User: The target is an Apea-like HEPN domain-containing protein from Gammaproteobacteria.

Target sequence: MTLLCSLIEFLESSYQGKKYRYCKDRDLQENEYNKSKQCFVEFLTTRKPFSDKFTADEALEFYSSIRCGLLHEASTKNGWKIWAKSDSGEDIISQQAKTVYRDDFELAVKAYIKAYGNKLTQDKRLQEAFIRKFDALCE

Starting binder: DQFPKNPKKHMRRLESLKERFERLRIALGDDIGLDASIEDLMSEFIKVYRRFHKDMKKLKREEKRRKKN

Modelled complex:
């Protein structure tokens, strides 16, 4: 889960064509962001198939209890569990059971990457964001 | 223009990032590494870049051919 969480911020900043900058809001320039939590939450609430599984509050809970728990304490927080697979193989998460399904989550990320690649061939603004991100990444 | 400025540099950066994620997965071990194959996901993203670059080259050649006439 730890590395999947890191990949999520990379995928969202690639979608937006934005570069992370450690600065105050007033110093942000065009195509920059300074808040990793907001970037992470944006992905879960707006990108398929994750947007079908997360509200804003649920994405914030995931960020705090799973991503930050794993990063800072090497374990989840607030009674959250990580299991391999849900019965359906597609639940990704159960708020009732406080359980994240690792293999469901990976499959969903892979599905997102494939859909992103297909959209990239047809969406001019997404193409511009993609090029902008990678040009910035290689500065 | 929608053509990448330096696609070879982009590909080297993506391969370096993939390698860095794999080294972190190994260093974190199974106690923290409940993550599925991050290498598979990065490979999928590298395929996205390769397809995009190939498609942009094809469109550029077609435009050049039409403008010649």
């Amino acid at each position: 889960m730890t590395l999947l969480c890191s990949l999520i911020e990379f995928l969202e900043s690639s979608y937006q064509g934005k570069k992370y900058r450690y600065c105050k809001d007033r110093d942000l320039q065009e195509n920059e962001y300074n808040k990793s939590k907001q970037c992470f939450v944006e992905f879960l609430t707006t990108r398929k198939p994750f947007s079908d599984k997360f509200t804003a509050d649920e994405a914030l809970e995931f960020y705090s209890s799973i991503r930050c728990g794993l990063l800072h304490e090497a374990s989840t927080k607030n009674g959250w569990k990580i299991w391999a697979k849900s019965d359906s193989g597609e639940d990704i998460i159960s708020q009732q059971a406080k359980t994240v399904y690792r293999d469901d989550f990976e499959l969903a990320v892979k599905a997102y990457i494939k859909a992103y690649g297909n959209k990239l061939t047809q969406d001019k603004r997404l193409q511009e964001a993609f090029i902008r991100k990678f040009d910035a990444l290689c500065e | 223009d929608q053509f990448p400025k330096n696609p070879k540099k982009h590909m080297r950066r993506l391969e370096s990032l993939k390698e860095r994620f794999e080294r972190l997965r190994i260093a974190l071990g199974d106690d923290i590494g409940l993550d599925a194959s991050i290498e598979d996901l990065m490979s999928e993203f590298i395929k996205v870049y390769r397809r995009f670059h190939k498609d942009m080259k094809k469109l550029k050649r077609e435009e050049k051919r039409r403008k010649k006439n």

Model: Every structure and binding outcome discussed here is computed, not measured.

User: What would you expect the binder edits A36K and F45R to do to binding, if anything?

Model: Weaken it greatly, the prediction says. In the starting binder's second helix, A36 rests against target E106, while F45 fills a hydrophobic patch of target F10, L11, I113, Y116, F130 and F134. The mutant cannot be placed reliably, so its contacts are unknown. Burying arginine's charge in that patch is a plausible cause, though A36K may contribute. The start remains the running best.

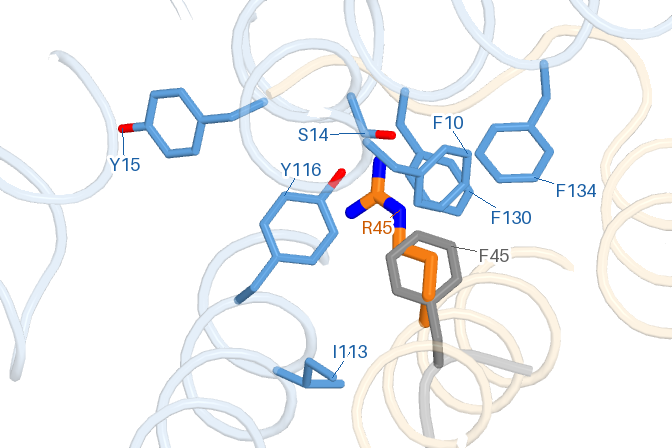
F45R overlaid on the earlier pose near target F10, I113, Y116 and F134, with the old side chain gray, the new one orange and target residues blue. In every panel, a dashed line is a polar contact in that particular model; the description keeps to bonds found in a majority of the models.

User: How would binding shift if the binder took on H10N?

Model: It is predicted to stay about the same. H10, in the first helix, contacts target F134, D135 and C138, hydrogen bonding to D135 and the F134 backbone. Asparagine loses those bonds but still lies against F134 and C138, suggesting the bonds add little here. The edit is not kept.

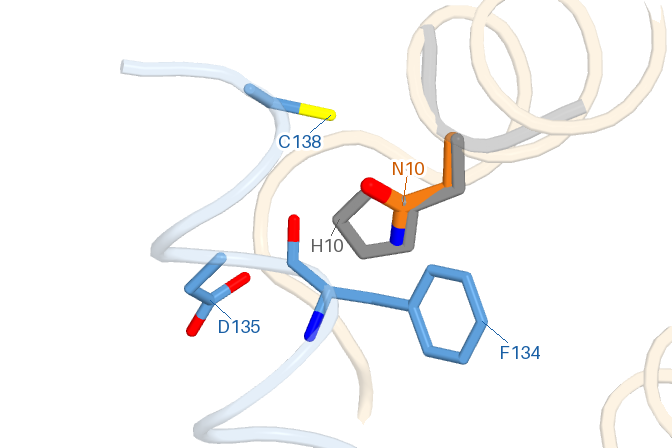
H10N beside target F134, D135 and C138.

User: Before D1Q goes on the order sheet, does it hurt binding?

Model: No, it is predicted to help greatly. D1, at the tip of the binder's opening loop, has no stable target contact, whereas glutamine hydrogen bonds to target K124. Its longer side chain may supply the necessary reach. Binder D40 also gains a salt bridge with target K110. This mutant becomes the running best.

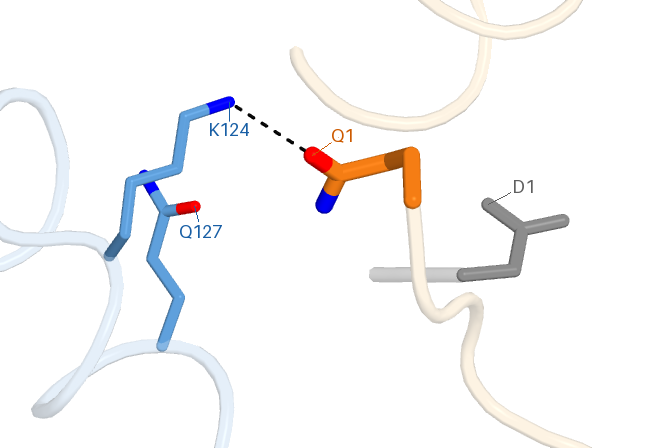
D1Q with target K124 and Q127.

User: What do K9R and L17K do to the strength of the complex?

Model: They weaken it sharply in the prediction. In the first helix, K9 contacts target C138 and hydrogen bonds to its backbone, while L17 meets target F10. No dependable arrangement emerges for the mutant. K9R preserves charge, so a lysine facing an aromatic ring is the likelier problem, but neither edit is isolated. Both are dropped.

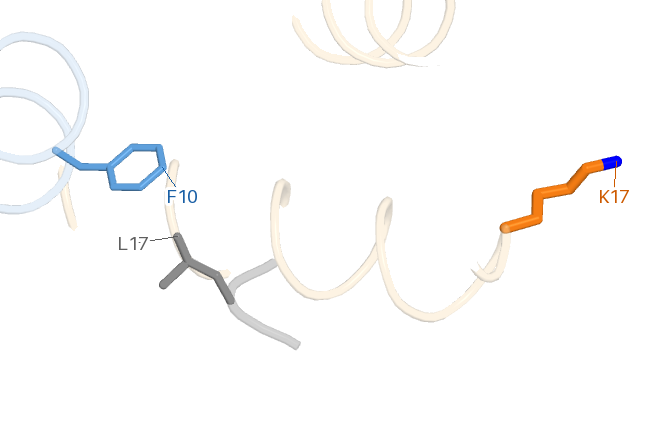
L17K overlaid on the earlier pose beside target F10.

User: With S37G and Y49A, should we expect the binder to improve?

Model: Yes, improvement is expected. Both sit in the second helix. S37 only grazes target E106, whereas glycine hydrogen bonds to it through the backbone. Y49 touches target F130 and F134, and alanine keeps only F130. In the binder's connecting loop, I32 and L34 gain backbone hydrogen bonds to target R102 and M1, respectively. Smaller side chains may let the binder settle differently, though the credit cannot be divided. Both edits join the running best.

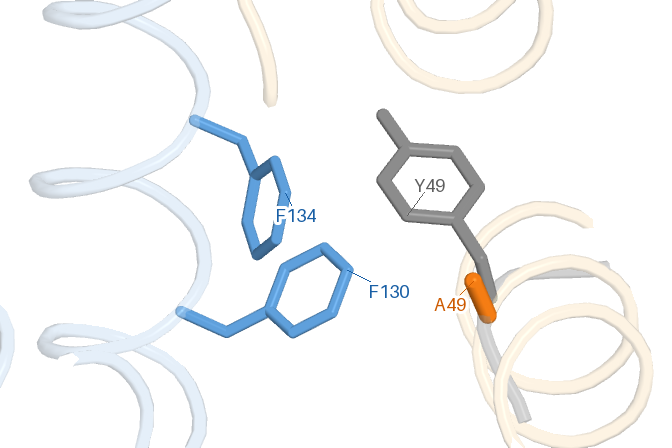
Y49A with target F130 and F134.

User: What would you expect from K5N and I38Y?

Model: Weaker predicted binding. In the opening loop, asparagine keeps K5's contacts with target D135 and adds a hydrogen bond. In the second helix, tyrosine meets target L3 and L7, as I38 does. However, binder F21 loses target L7, L28 loses target L3, and I32 loses its bond to target R102. The bulkier ring may push its neighbours away, although K5N could also matter. Neither is kept.

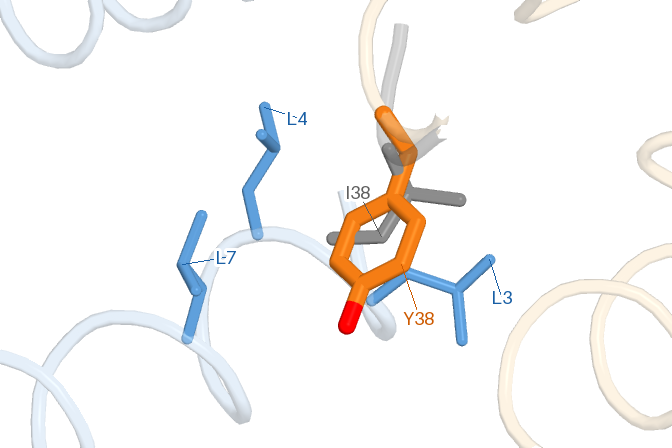
I38Y among target L3, L4 and L7.

User: How would binding shift with R13H?

Model: No real shift is predicted. R13, in the first helix, lies against target L137 and C138 and hydrogen bonds to the L137 backbone. Histidine retains the packing without the bond, which therefore seems dispensable. The running best is unchanged.

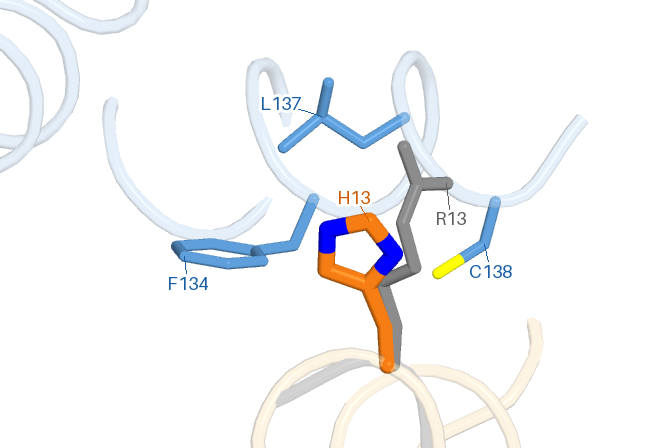
R13H near target F134, L137 and C138.

User: Would P4Y with R51H hurt binding?

Model: Yes, predicted binding suffers badly. Tyrosine keeps P4's contact with target I131, but the opening loop rearranges: binder Q2 loses target I131 and K5 loses target D135, while binder F3 picks up both. In the second helix, histidine scarcely reaches target T121, which R51 rests against. Losing proline's rigidity, arginine's reach or both could explain the decline. The edits are discarded.

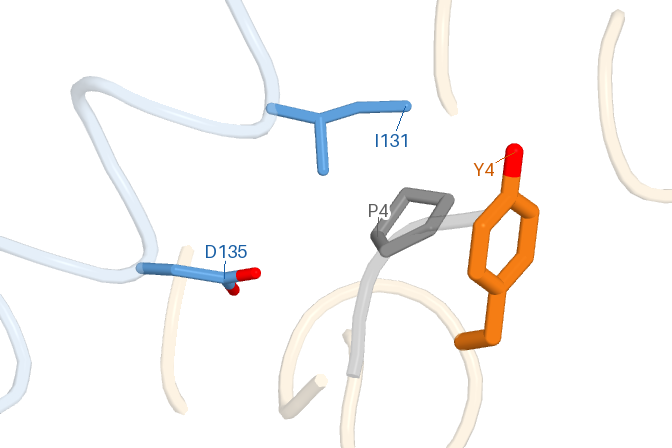
P4Y beside target I131 and D135.

User: What does E44R do to the strength of the complex?

Model: Nothing notable, as modelled. E44, in the second helix, lies along target K110, I113 and K114. Arginine keeps only K110, bringing like charges together, and binder F45 loses target I113. These changes look unfavorable, so the contacts do not explain the tolerance. E44 stays.

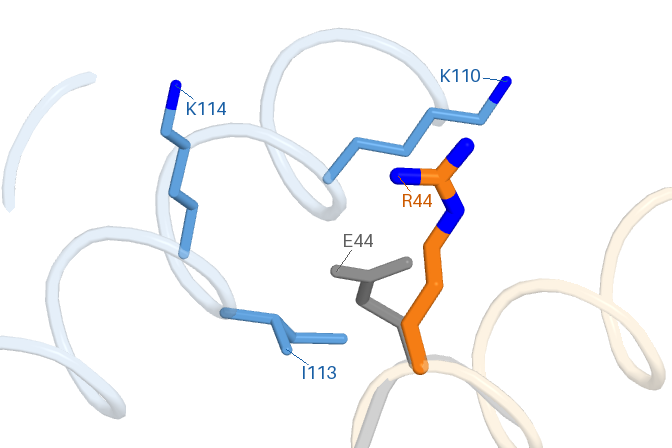
E44R with target K110, I113 and K114.

User: Should we expect L28Q and G33S to improve the binder?

Model: No, expect no meaningful change. L28, in the first helix, contacts target L3, whereas glutamine only brushes target T2 and L3. In the connecting loop, both glycine and serine hardly meet target R102. These positions appear peripheral, and neither edit is carried forward.

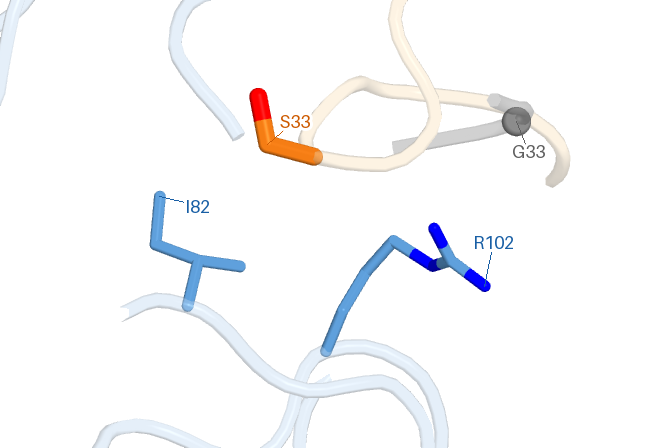
G33S near target I82 and R102, with the old binder overlaid on the new pose.

User: What would R13H, L28R and I32G together do to binding?

Model: Strengthen it, according to the prediction. H13 keeps only the packing against target L137, R28 skims target M1 and L3, and G32 loses the backbone bond to target R102. The gains appear nearby, where binder L34 now meets target L4 and V100, and binder D35 meets target T2. The connecting loop may be reseating its leucine on hydrophobic surface. R13H alone is neutral, which points toward the other edits or the combination. All three enter the running best.

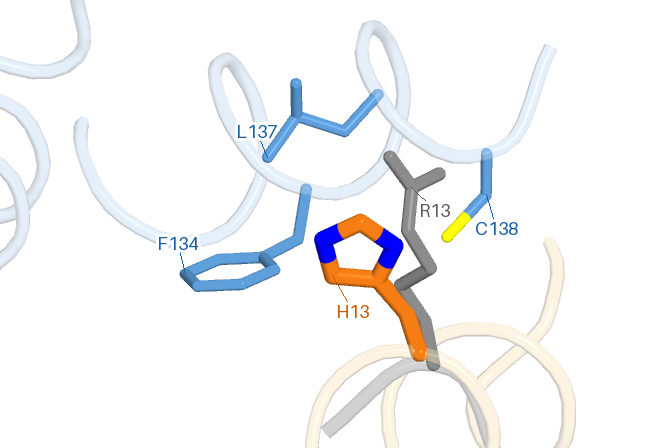
R13H with target F134, L137 and C138.

User: How would binding shift with F21M, E44I and F52Y?

Model: It is predicted to weaken severely. F21, in the first helix, contacts target L3, S6 and L7. In the second, E44 lies by target K110, I113 and K114, and F52 nestles among target L120, Q127, F130 and I131. The mutant has no trustworthy placement. Losing a ring at 21 or adding a hydroxyl in the largely nonpolar site at 52 could be costly, and E44I may contribute. None is kept.

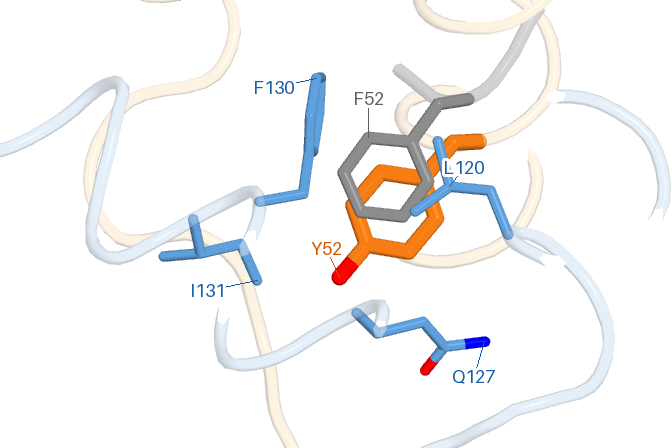
F52Y among target L120, Q127, F130 and I131.

User: Does F45I hurt binding?

Model: Yes, computed binding suffers. Isoleucine keeps target L11 and I113 and adds L7, but loses the target's aromatic F10, Y116, F130 and F134. Binder L34 also loses target L4 and V100. Hydrophobicity alone seems insufficient: the patch probably needs a broad ring to span it, which also fits the mutant containing F45R. F45 stays.

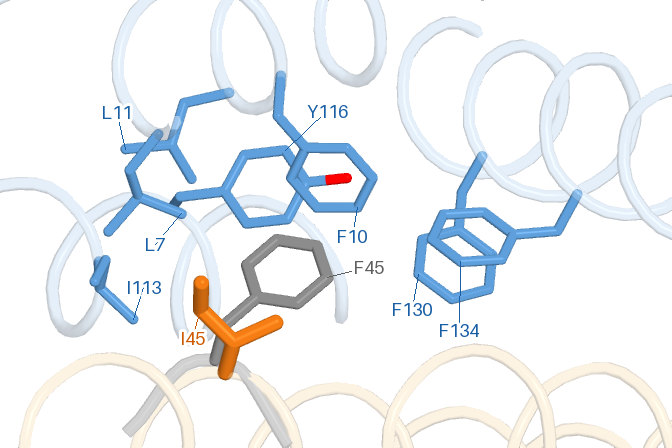
F45I amid target L7, F10, L11, I113, Y116, F130 and F134.

User: What do Q2R, H13A and R28L do to the complex?

Model: They are predicted to weaken it. In the opening loop, arginine keeps Q2's contact with target I131, adds target R132 and forms a salt bridge with target D135. L28 regains its hold on target L3. However, A13 loses target L137 and barely reaches C138, while binder L34 and D35 lose target V100 and T2. The losses may outweigh the gains, but no single edit can be blamed. The running best stands.

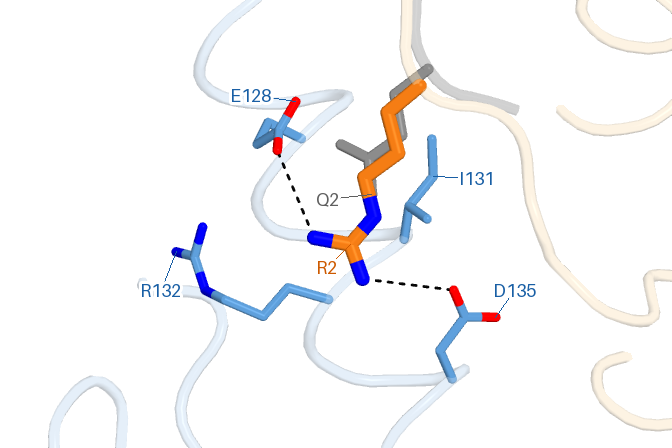
Q2R near target E128, I131, R132 and D135.

User: Should we expect improvement from K5Y, I38Y and F52Y?

Model: No, expect a steep decline. In the running best, K5 contacts target D135, I38 contacts target L3 and L7, and F52 sits by target L120 and F130. The mutant's binding geometry is too uncertain to read. I38Y and F52Y each appear in another poorer mutant, making crowding or a buried hydroxyl plausible but unproven. All three are dropped.

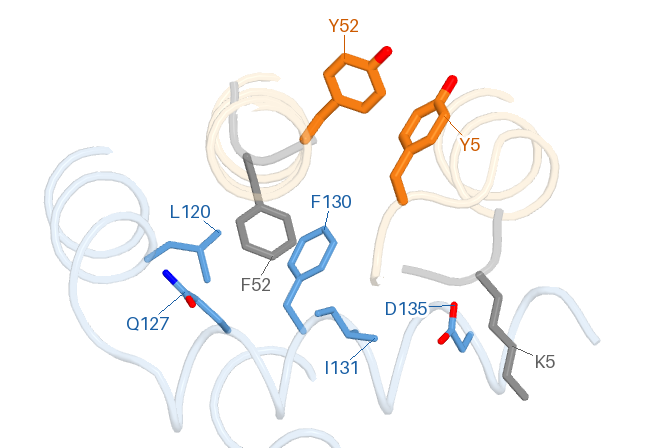
F52Y and K5Y overlaid on the earlier pose near target L120, Q127, F130, I131 and D135.

User: What would you expect Q2R, G33S and L41N to do, if anything?

Model: Essentially nothing to predicted binding. R2 again adds target R132 and the salt bridge to target D135, and S33 remains marginal. L41, in the second helix, contacts target L7, E106, V109 and K110. Asparagine loses L7 but hydrogen bonds to the E106 backbone and lies against target V109, K110 and I113. This partly polar site may accept either chemistry, or the edits may offset one another. They are not kept.

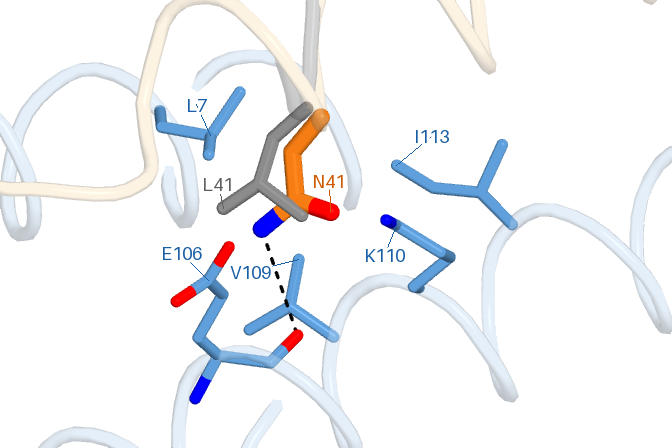
L41N with target L7, E106, V109, K110 and I113.

User: Which design is best overall?

Model: The one carrying D1Q, R13H, L28R, I32G, S37G and Y49A. It is predicted to bind far better than the start, with a confidently modelled interface.

Its sequence: QQFPKNPKKHMRHLESLKERFERLRIARGDDGGLDAGIEDLMSEFIKVARRFHKDMKKLKREEKRRKKN

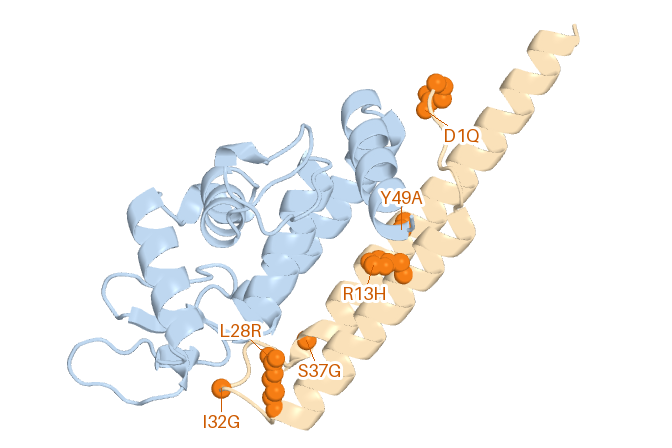
The final complex, with the target pale blue, the binder pale orange and side chains that differ from the start as orange spheres.

User: What does this target want from a binder?

Model: The predictions favor a hydrophobic core centred on binder F45, whose ring spans target F10, Y116, F130 and F134. Around it, they favor nonpolar L17 against target F10, F21 and I38 against target L3 and L7, and F52 by target L120 and F130, though that evidence comes from combined edits.

At the edges, they favor glutamine at binder position 1 reaching target K124, small residues at 37 and 49 together, and a connecting loop that seats binder L34 on target L4 and V100. Binder positions 10, 13 and 44 tolerate some polar substitutions, and extra hydrogen bonds or salt bridges do not guarantee a gain.

They argue against replacing the ring at 45 and, less certainly, against charge at 17, tyrosine at 38 or 52, and changing binder P4 and R51 together.